Researcher: The target is a GapS6a family protein from Pseudomonas, possibly just one domain of it. Its sequence is: MDFITTGLIASSVYDILKAGLKVTSGELTKRLTRWLKEDVITQALVSEINTLGINDDMSEKAISERLKQSKNISDILDKINSSPAITQSKFNDITQNHSGNGDNIAGNIITINHK

The binder is a nanobody, numbered sequentially along its chain rather than by an antibody scheme. It starts as: QVQLQESGGGSVQPGGSLTLSCAASGYPFSKAIMGWFRQAPGKENEGVAAIGKSGKYATYADSVKGRFTISRDNAKDTVYLRMNSLKPEDTAIYYCASIYYDEDTPELFRYWGQGTQVTVSS

The predicted pose of the binder on its target:
């Protein structure tokens, strides 16, 4: 399970606007189903996106940069990415990887991750 | 060079308390999700707690909810695990872990420490 990013949101928002649609909770959830599981969080994200002055003339990169500048977007993404579904998946990958030697700190972690 | 160094482990009696620390260096700590996991002898690794980049959002394994508190200080590049009401079942090696990603280069970096022993026995 990957983290949600401003790039993923920007890609979704770009596609919605190019289709002539409004950025709504329904449209965003359709595209980001893996991450948008709770209506309250999704509504907060959509509400914040719609305050940022994003329009259909903007490139995907421009939308991403606008999203990166919002502390409220950053906070909402931190909440999503800190959810048990994502954190358990990512830390379980670390603890269950029998051959995970690609990271910068080696040593007894491999032995510990071994079943 | 990335380094995660755990400290604060030791032996305590049941019902006791310990606070673990993990000092991080060599990468943008404030952009990483931090966590603790543990391994008891003869058991699989168990995720214990995780905390988001801002320190506002934390999650816990059911077995430690209400007893353990994860926190972080981004000015000191340090994550903490305060453990209260310790039980013999909490005996394990505790490991600090970090998941860092850079949105501009979609690579995910995972770091972990060498561990610190916590022993709870009468």
């Amino acid at each position: 399970m990957d983290f949600i990013t401003t790039g993923l949101i920007a890609s979704s928002v770009y596609d919605i606007l190019k289709a002539g649609l409004k950025v709504t909770s329904g449209e965003l959830t359709k595209r980001l189903t893996r991450w948008l599981k709770e209506d309250v969080i999704t509504q907060a994200l959509v509400s914040e996106i719609n305050t940022l002055g994003i329009n259909d003339d903007m490139s995907e990169k421009a939308i991403s940069e606008r999203l990166k500048q919002s502390k409220n977007i950053s906070d909402i993404l931190d909440k999503i990415n800190s959810s048990p579904a994502i954190t358990q998946s990512k830390f379980n990958d670390i603890t269950q990887n029998h051959s995970g030697n690609g990271d910068n700190i080696a040593g007894n972690i491999i032995t510990i991750n071994h079943k | 060079q990335v380094q995660l160094q755990e400290s604060g482990g030791g032996s305590v009696q049941p019902g006791g308390s310990l606070t673990l620390s993990c000092a991080a260096s060599g990468y943008p700590f404030s952009k990483a999700i931090m966590g603790w996991f543990r391994q008891a002898p003869g058991k699989e690794n168990e995720g214990v707690a995780a905390i988001g980049k801002s320190g506002k959002y934390a999650t816990y394994a059911d077995s430690v909810k209400g007893r353990f508190t994860i926190s972080r200080d981004n000015a000191k590049d340090t994550v903490y695990l305060r453990m209260n009401s310790l039980k013999p079942e909490d005996t394990a090696i505790y490991y600090c872990a970090s998941i860092y990603y850079d949105e501009d280069t979609p690579e995910l970096f995972r770091y972990w420490g060498q561990g610190t022993q916590v022993t709870v026995s009468s």

Where does it sit?

Modeller: Mainly on the target's helices from Asp75 to Thr95, and on its N-terminal Phe3, Thr5 and Thr6. All structures and binding effects here come from computation, not measurement. Each trial is compared with the parent, the best design so far. Edited residues are always the binder's, and the residues they touch are the target's.

Researcher: The first trial puts leucine in place of Gly52 and arginine in place of Tyr57, both in CDR2. Gly52 grazes Asp78 and Ser82, while Tyr57 hydrogen-bonds to Asp75 and rests against Asp78 and Lys79. Does predicted recognition improve?

Modeller: No, it worsens greatly, and the binder has no reliable placement. Leucine may crowd the helix, or arginine may be a poor substitute for a flat ring.

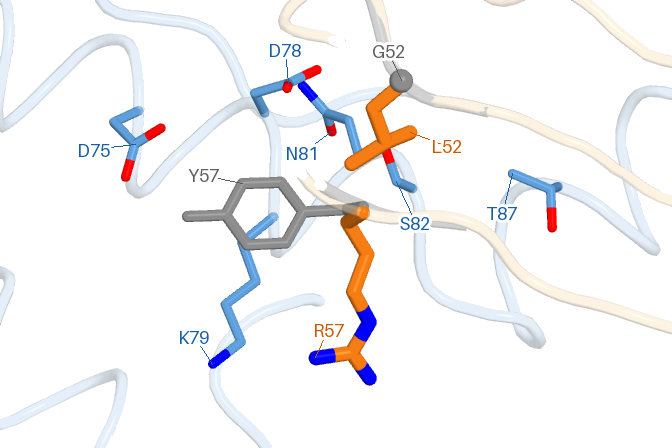
Arginine in place of Tyr57 and leucine in place of Gly52, overlaid on the parent's pose near Asp75, Asp78 and Ser82, with old side chains gray, new ones orange and target residues blue. Only one of the repeated predictions is pictured each time, with dashes for its possible hydrogen bonds; the text follows the consensus of the predictions, so the two can differ.

Researcher: Take alanine in place of Tyr57, with lysine in place of Tyr101, a CDR3 residue lying against Phe3 and Thr5. How well does this bind?

Modeller: Probably far less well, with an uncertain pose. Two aromatic surfaces disappear together, and either loss could be responsible.

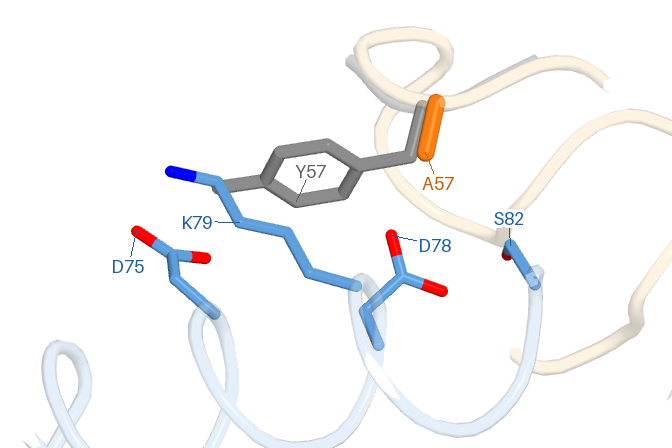
Alanine in place of Tyr57, by Asp75, Asp78 and Lys79.

Researcher: In CDR3, Glu103 touches Thr5 and hydrogen-bonds to Thr6, and Arg110 leans on Ile94. Do valine in place of Glu103 and lysine in place of Arg110 leave affinity intact?

Modeller: No, predicted affinity drops, and the new contacts are unclear. Valine cannot make a side-chain hydrogen bond, which might matter, but lysine could contribute too.

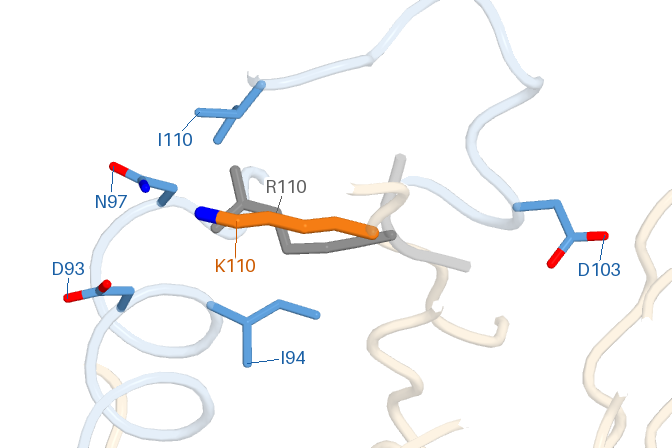
Lysine in place of Arg110, near Asp93 and Ile94.

Researcher: Thr59 in CDR2 touches Pro84, and Ile99 in CDR3 nestles among Phe3, Lys90, Phe91 and Ile94. What do aspartate in place of Thr59 and leucine in place of Ile99 do to complex formation?

Modeller: It is predicted to be strongly disfavoured, with no settled arrangement. The added charge may be unwelcome, or that hydrophobic patch may need isoleucine's particular branching.

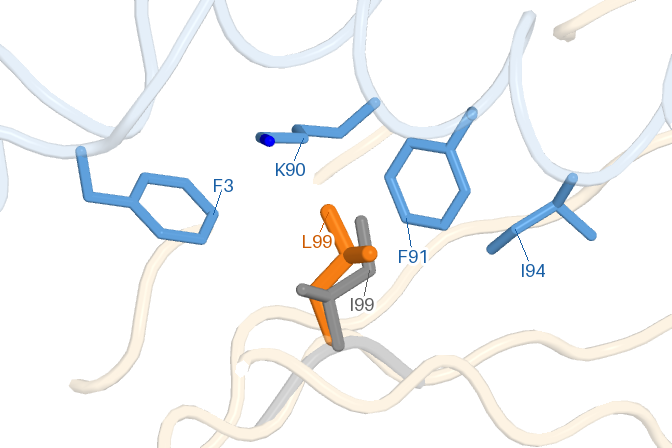
Leucine in place of Ile99, overlaid on the parent's pose among Phe3, Lys90, Phe91 and Ile94.

Researcher: Gly35 in CDR1 just brushes Phe91. Which way does affinity shift with asparagine in place of Gly35, plus threonine in place of Tyr101, the partner of Phe3 and Thr5?

Modeller: Likely steeply downward, and the docking is unreliable. Asparagine brings polar bulk toward Phe91 while threonine offers Phe3 less surface; either could hurt.

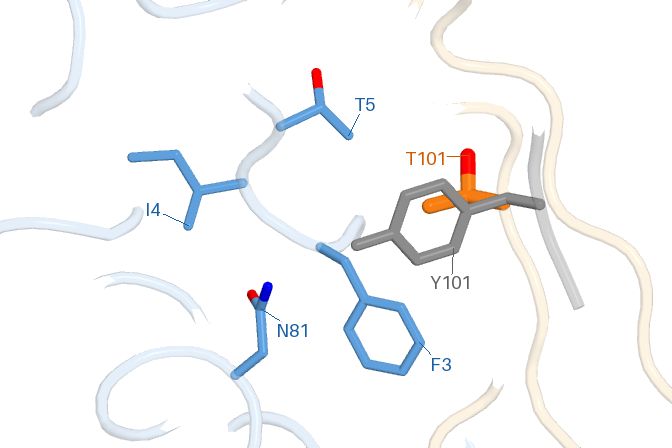
Threonine in place of Tyr101, by Phe3 and Thr5.

Researcher: Arg110 contacts Ile94. Does aspartate in place of Arg110, on its own, improve recognition?

Modeller: No; predicted recognition is about the same, so the parent stays. Aspartate still touches Ile94, though the binder's Phe37 and Ala97 lose touch with Thr95 and Phe91. Positive charge seems unnecessary here.

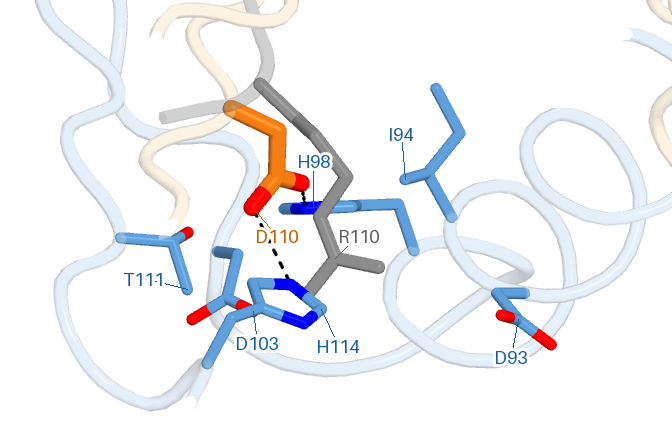
Aspartate in place of Arg110, near Asp93 and Ile94.

Researcher: With only histidine in place of Tyr101, against Phe3 and Thr5, how well does it bind?

Modeller: Probably less well, and its position becomes doubtful. This isolates Tyr101: a smaller, more polar ring apparently covers that surface less effectively, which would also fit the lysine and threonine variants.

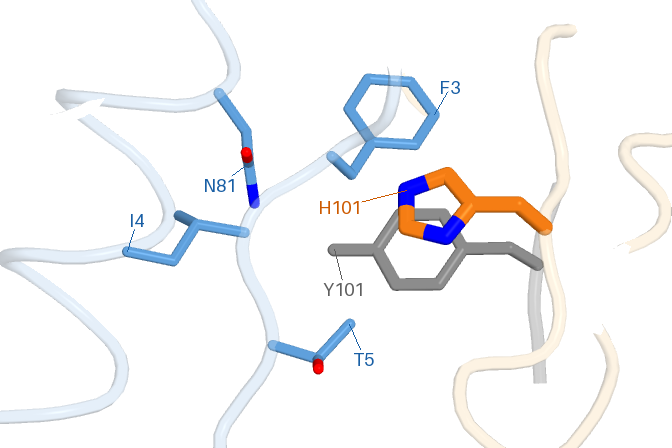
Histidine in place of Tyr101, overlaid on the parent's pose by Phe3 and Thr5.

Researcher: Does affinity survive valine in place of Tyr57, on the Asp75 helix, together with arginine in place of Tyr101, beside Phe3?

Modeller: No, predicted affinity falls sharply, leaving no dependable pose. Valine lacks the hydroxyl for Asp75, and arginine puts charge by a hydrophobic ring, though their effects cannot be separated.

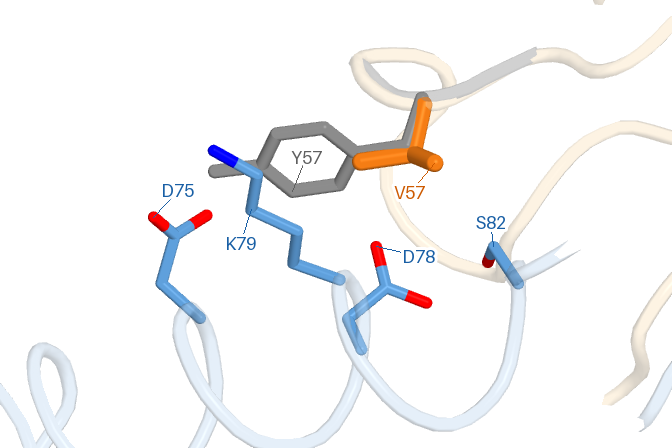
Valine in place of Tyr57, overlaid on the parent's pose by Asp75, Asp78 and Lys79.

Researcher: Lys56 in CDR2 forms a salt bridge with Asp75, and Tyr111 in CDR3 skims Ile105. How does the complex fare with glycine in place of Lys56 and tryptophan in place of Tyr111?

Modeller: Its formation is predicted to be heavily disfavoured, and its geometry is unresolved. Glycine forfeits the salt bridge and may loosen the loop, while tryptophan may be too bulky.

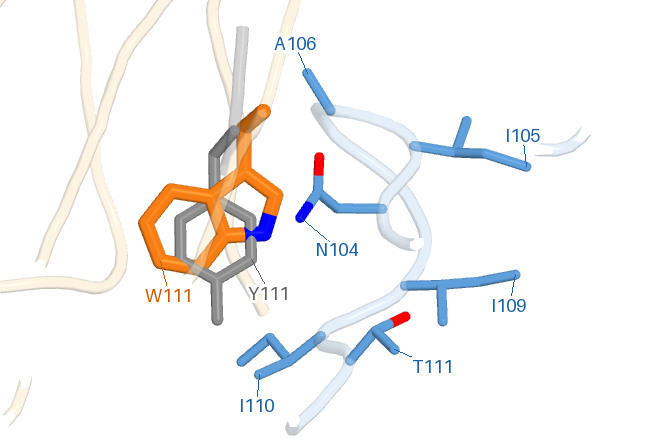
Tryptophan in place of Tyr111, near Ile105 and Ile109.

Researcher: Lys53 in CDR2 hydrogen-bonds to Asp78 through its backbone, close to where Tyr57 meets Asp75. Which way do tyrosine in place of Lys53 and tryptophan in place of Tyr57 move affinity?

Modeller: Likely downward, with no trustworthy contacts to inspect. A larger ring may not reproduce Tyr57's bond, or losing positive charge near the aspartates may cost something.

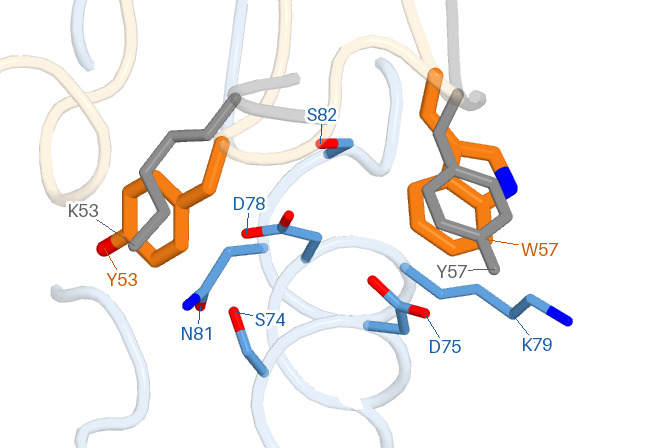
Tryptophan in place of Tyr57 and tyrosine in place of Lys53, by Asp75, Asp78 and Lys79.

Researcher: Is recognition improved by leucine in place of Tyr57, at Asp75, with arginine in place of Ile99, among Phe3, Phe91 and Ile94?

Modeller: No, it is predicted to be much worse, and the binder finds no clear seat. Burying charge in that patch is plausibly costly, and leucine cannot bond to Asp75.

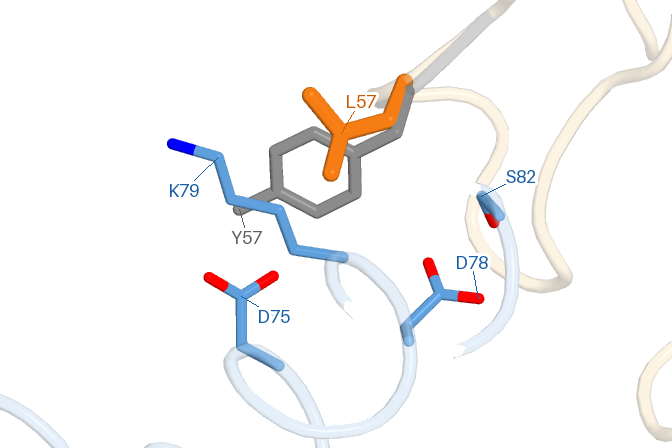
Leucine in place of Tyr57, overlaid on the parent's pose by Asp75, Asp78 and Lys79.

Researcher: After tyrosine in place of Arg110, which lies on Ile94, how well does it bind?

Modeller: Probably far better, and this becomes the parent. Tyr110 lies against Lys90, Asp93, Ile94 and Ile112, hydrogen-bonds to Asp93, and pairs its backbone with the target's Ile110. Elsewhere, the binder's Trp112 reaches Asp93's helix at Asn97, while its Ile33 leaves Phe91. The ring seems to bridge the target's helix and strand in a way neither arginine nor aspartate does.

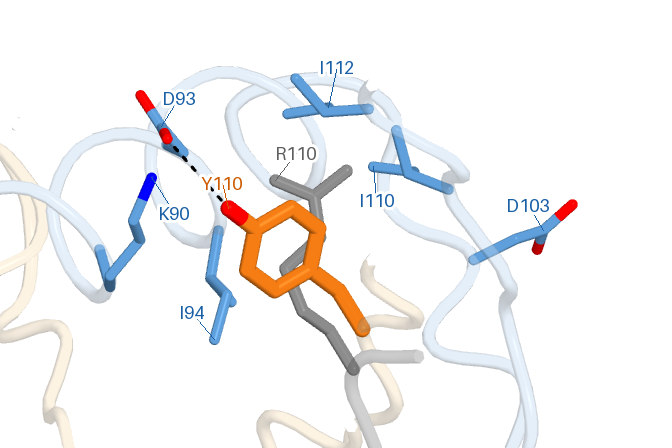
Tyrosine in place of Arg110, among the target's Lys90, Asp93, Ile94, Ile110 and Ile112.

Researcher: Lys53 now rests on Asp78 as well as bonding to it, and Leu108 in CDR3 touches Phe3, Lys90 and His114. Do arginine in place of Lys53 and serine in place of Leu108 leave affinity intact?

Modeller: Predicted affinity actually increases, and both edits carry forward. Arg53 keeps just the backbone bond. Ser108 hydrogen-bonds to His114 and pairs backbones with Ile112. The binder also gains bonds from Glu103 to Thr6's backbone, Tyr110 to Lys90, and Trp112's backbone to Asn108. A smaller residue may let CDR3 settle along the target's strand, although neither edit is tested alone.

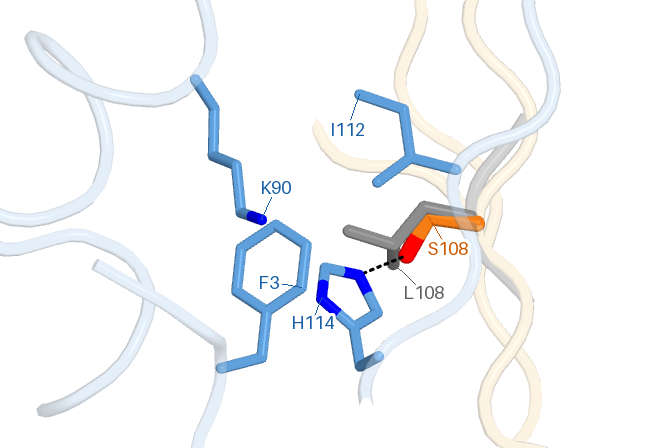
Serine in place of Leu108, near Phe3, Lys90, Ile112 and His114.

Researcher: Ile33 in CDR1 touches Phe3 and Asn81, and Ala50 in CDR2 touches Thr87 and Phe91. What do valine in place of Ile33 and leucine in place of Ala50 do to complex formation?

Modeller: It is predicted to be favoured, giving a new parent. Val33 retains only Phe3, and Leu50 keeps alanine's partners. The binder's Thr59 trades its Pro84 contact and Thr87 hydrogen bond for packing against Thr87, and its Phe37 leaves Thr95. Perhaps the pair distributes hydrophobic bulk better, but the contacts do not clearly explain the gain.

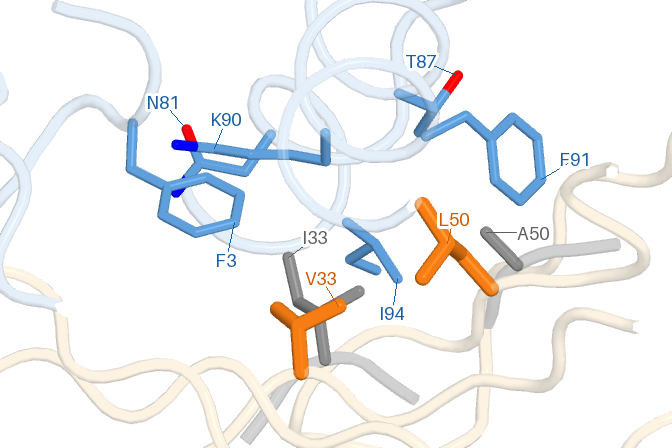
Leucine in place of Ala50 and valine in place of Ile33, near Phe3, Thr87 and Phe91.

Researcher: Ser108 pairs backbones with Ile112. Which way does valine in place of Ser108 shift affinity?

Modeller: Neither way; affinity is likely about unchanged, and serine stays. Valine only grazes the target's Ile110, so serine's hydroxyl and that backbone pairing both appear dispensable.

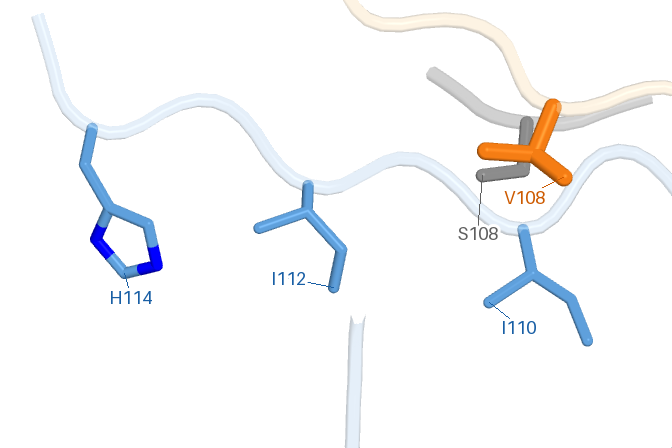
Valine in place of Ser108, near the target's Ile110, Ile112 and His114.

Researcher: Leu50 sits on Thr87 and Phe91, and Thr105 in CDR3 brushes His114. Do glutamine in place of Leu50 and isoleucine in place of Thr105 improve recognition?

Modeller: No, predicted recognition worsens. Gln50 keeps the same neighbours, and Ile105 makes no lasting contact. Packing shifts around the binder's Val33, Phe37 and Thr59, while its Glu103 and Tyr110 lose bonds to Thr6's backbone and Asp93. An amide may suit Phe91 poorly, but either edit could be responsible.

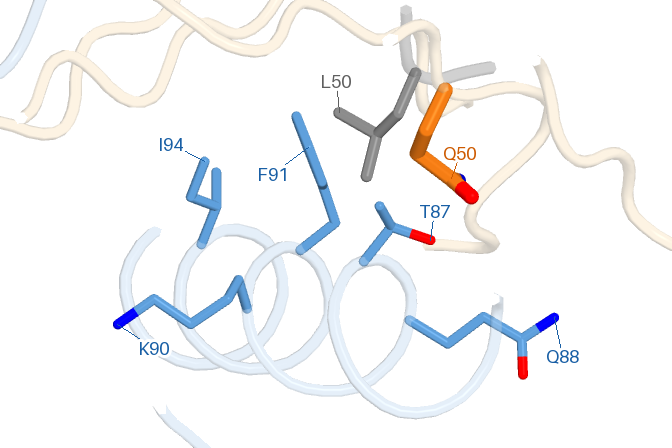
Glutamine in place of Leu50, by Thr87 and Phe91.

Researcher: Ser54 in CDR2 hydrogen-bonds to Asp78 through both side chain and backbone. With asparagine in place of Ser54, how well does it bind?

Modeller: Probably about as well, so the parent stands. Asn54 keeps those bonds, rests on Asp78 and also bonds to Asp75, but the binder's Arg53 loses its bond to Asp78. The changes may cancel.

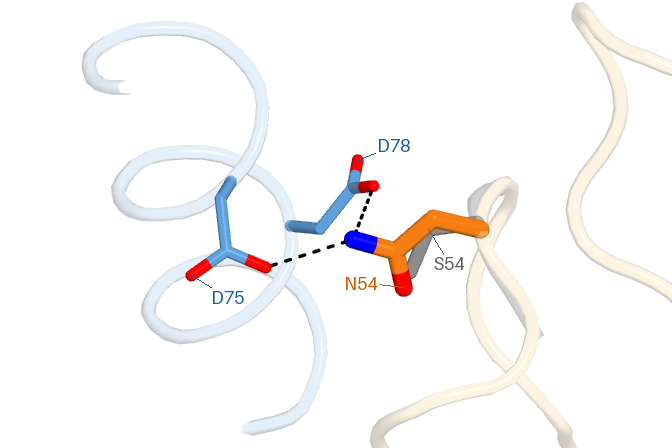
Asparagine in place of Ser54, by Asp75 and Asp78.

Researcher: Which design is best overall?

Modeller: The one carrying Val33, Leu50, Arg53, Ser108 and Tyr110. It is predicted to bind far better than the start, with a confidently modelled interface. Its sequence is: QVQLQESGGGSVQPGGSLTLSCAASGYPFSKAVMGWFRQAPGKENEGVALIGRSGKYATYADSVKGRFTISRDNAKDTVYLRMNSLKPEDTAIYYCASIYYDEDTPESFYYWGQGTQVTVSS

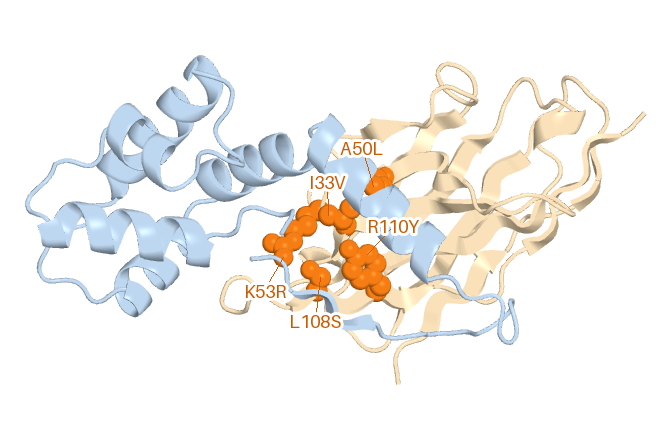
The final complex, with the target pale blue, the binder pale orange and side chains that differ from the start as orange spheres.

Researcher: What does this target want from a binder?

Modeller: The predictions favour tyrosine at binder position 110, spanning the target's Ile94 and Ile112 and bonding to Lys90 and Asp93, with the neighbouring backbone running along the target's strand. Serine or valine serves at 108. They also favour Tyr101 against the target's Phe3 and Thr5, and hydrophobic side chains at binder positions 33, 50 and 99 over the Phe3, Phe91 and Ile94 patch.

Polar partners complete the modelled interface: the binder's Lys56 and Tyr57 for Asp75, serine or asparagine at 54 for Asp78, Glu103 for Thr6, and Asp104 for Lys68.

The predictions argue against replacing the binder's Tyr101, even with histidine. Replacing its Tyr57 or Ile99, enlarging Gly35 or Gly52, removing the side-chain bonds of Lys56 or Glu103, and making position 50 polar also look risky, though that evidence comes only from paired edits.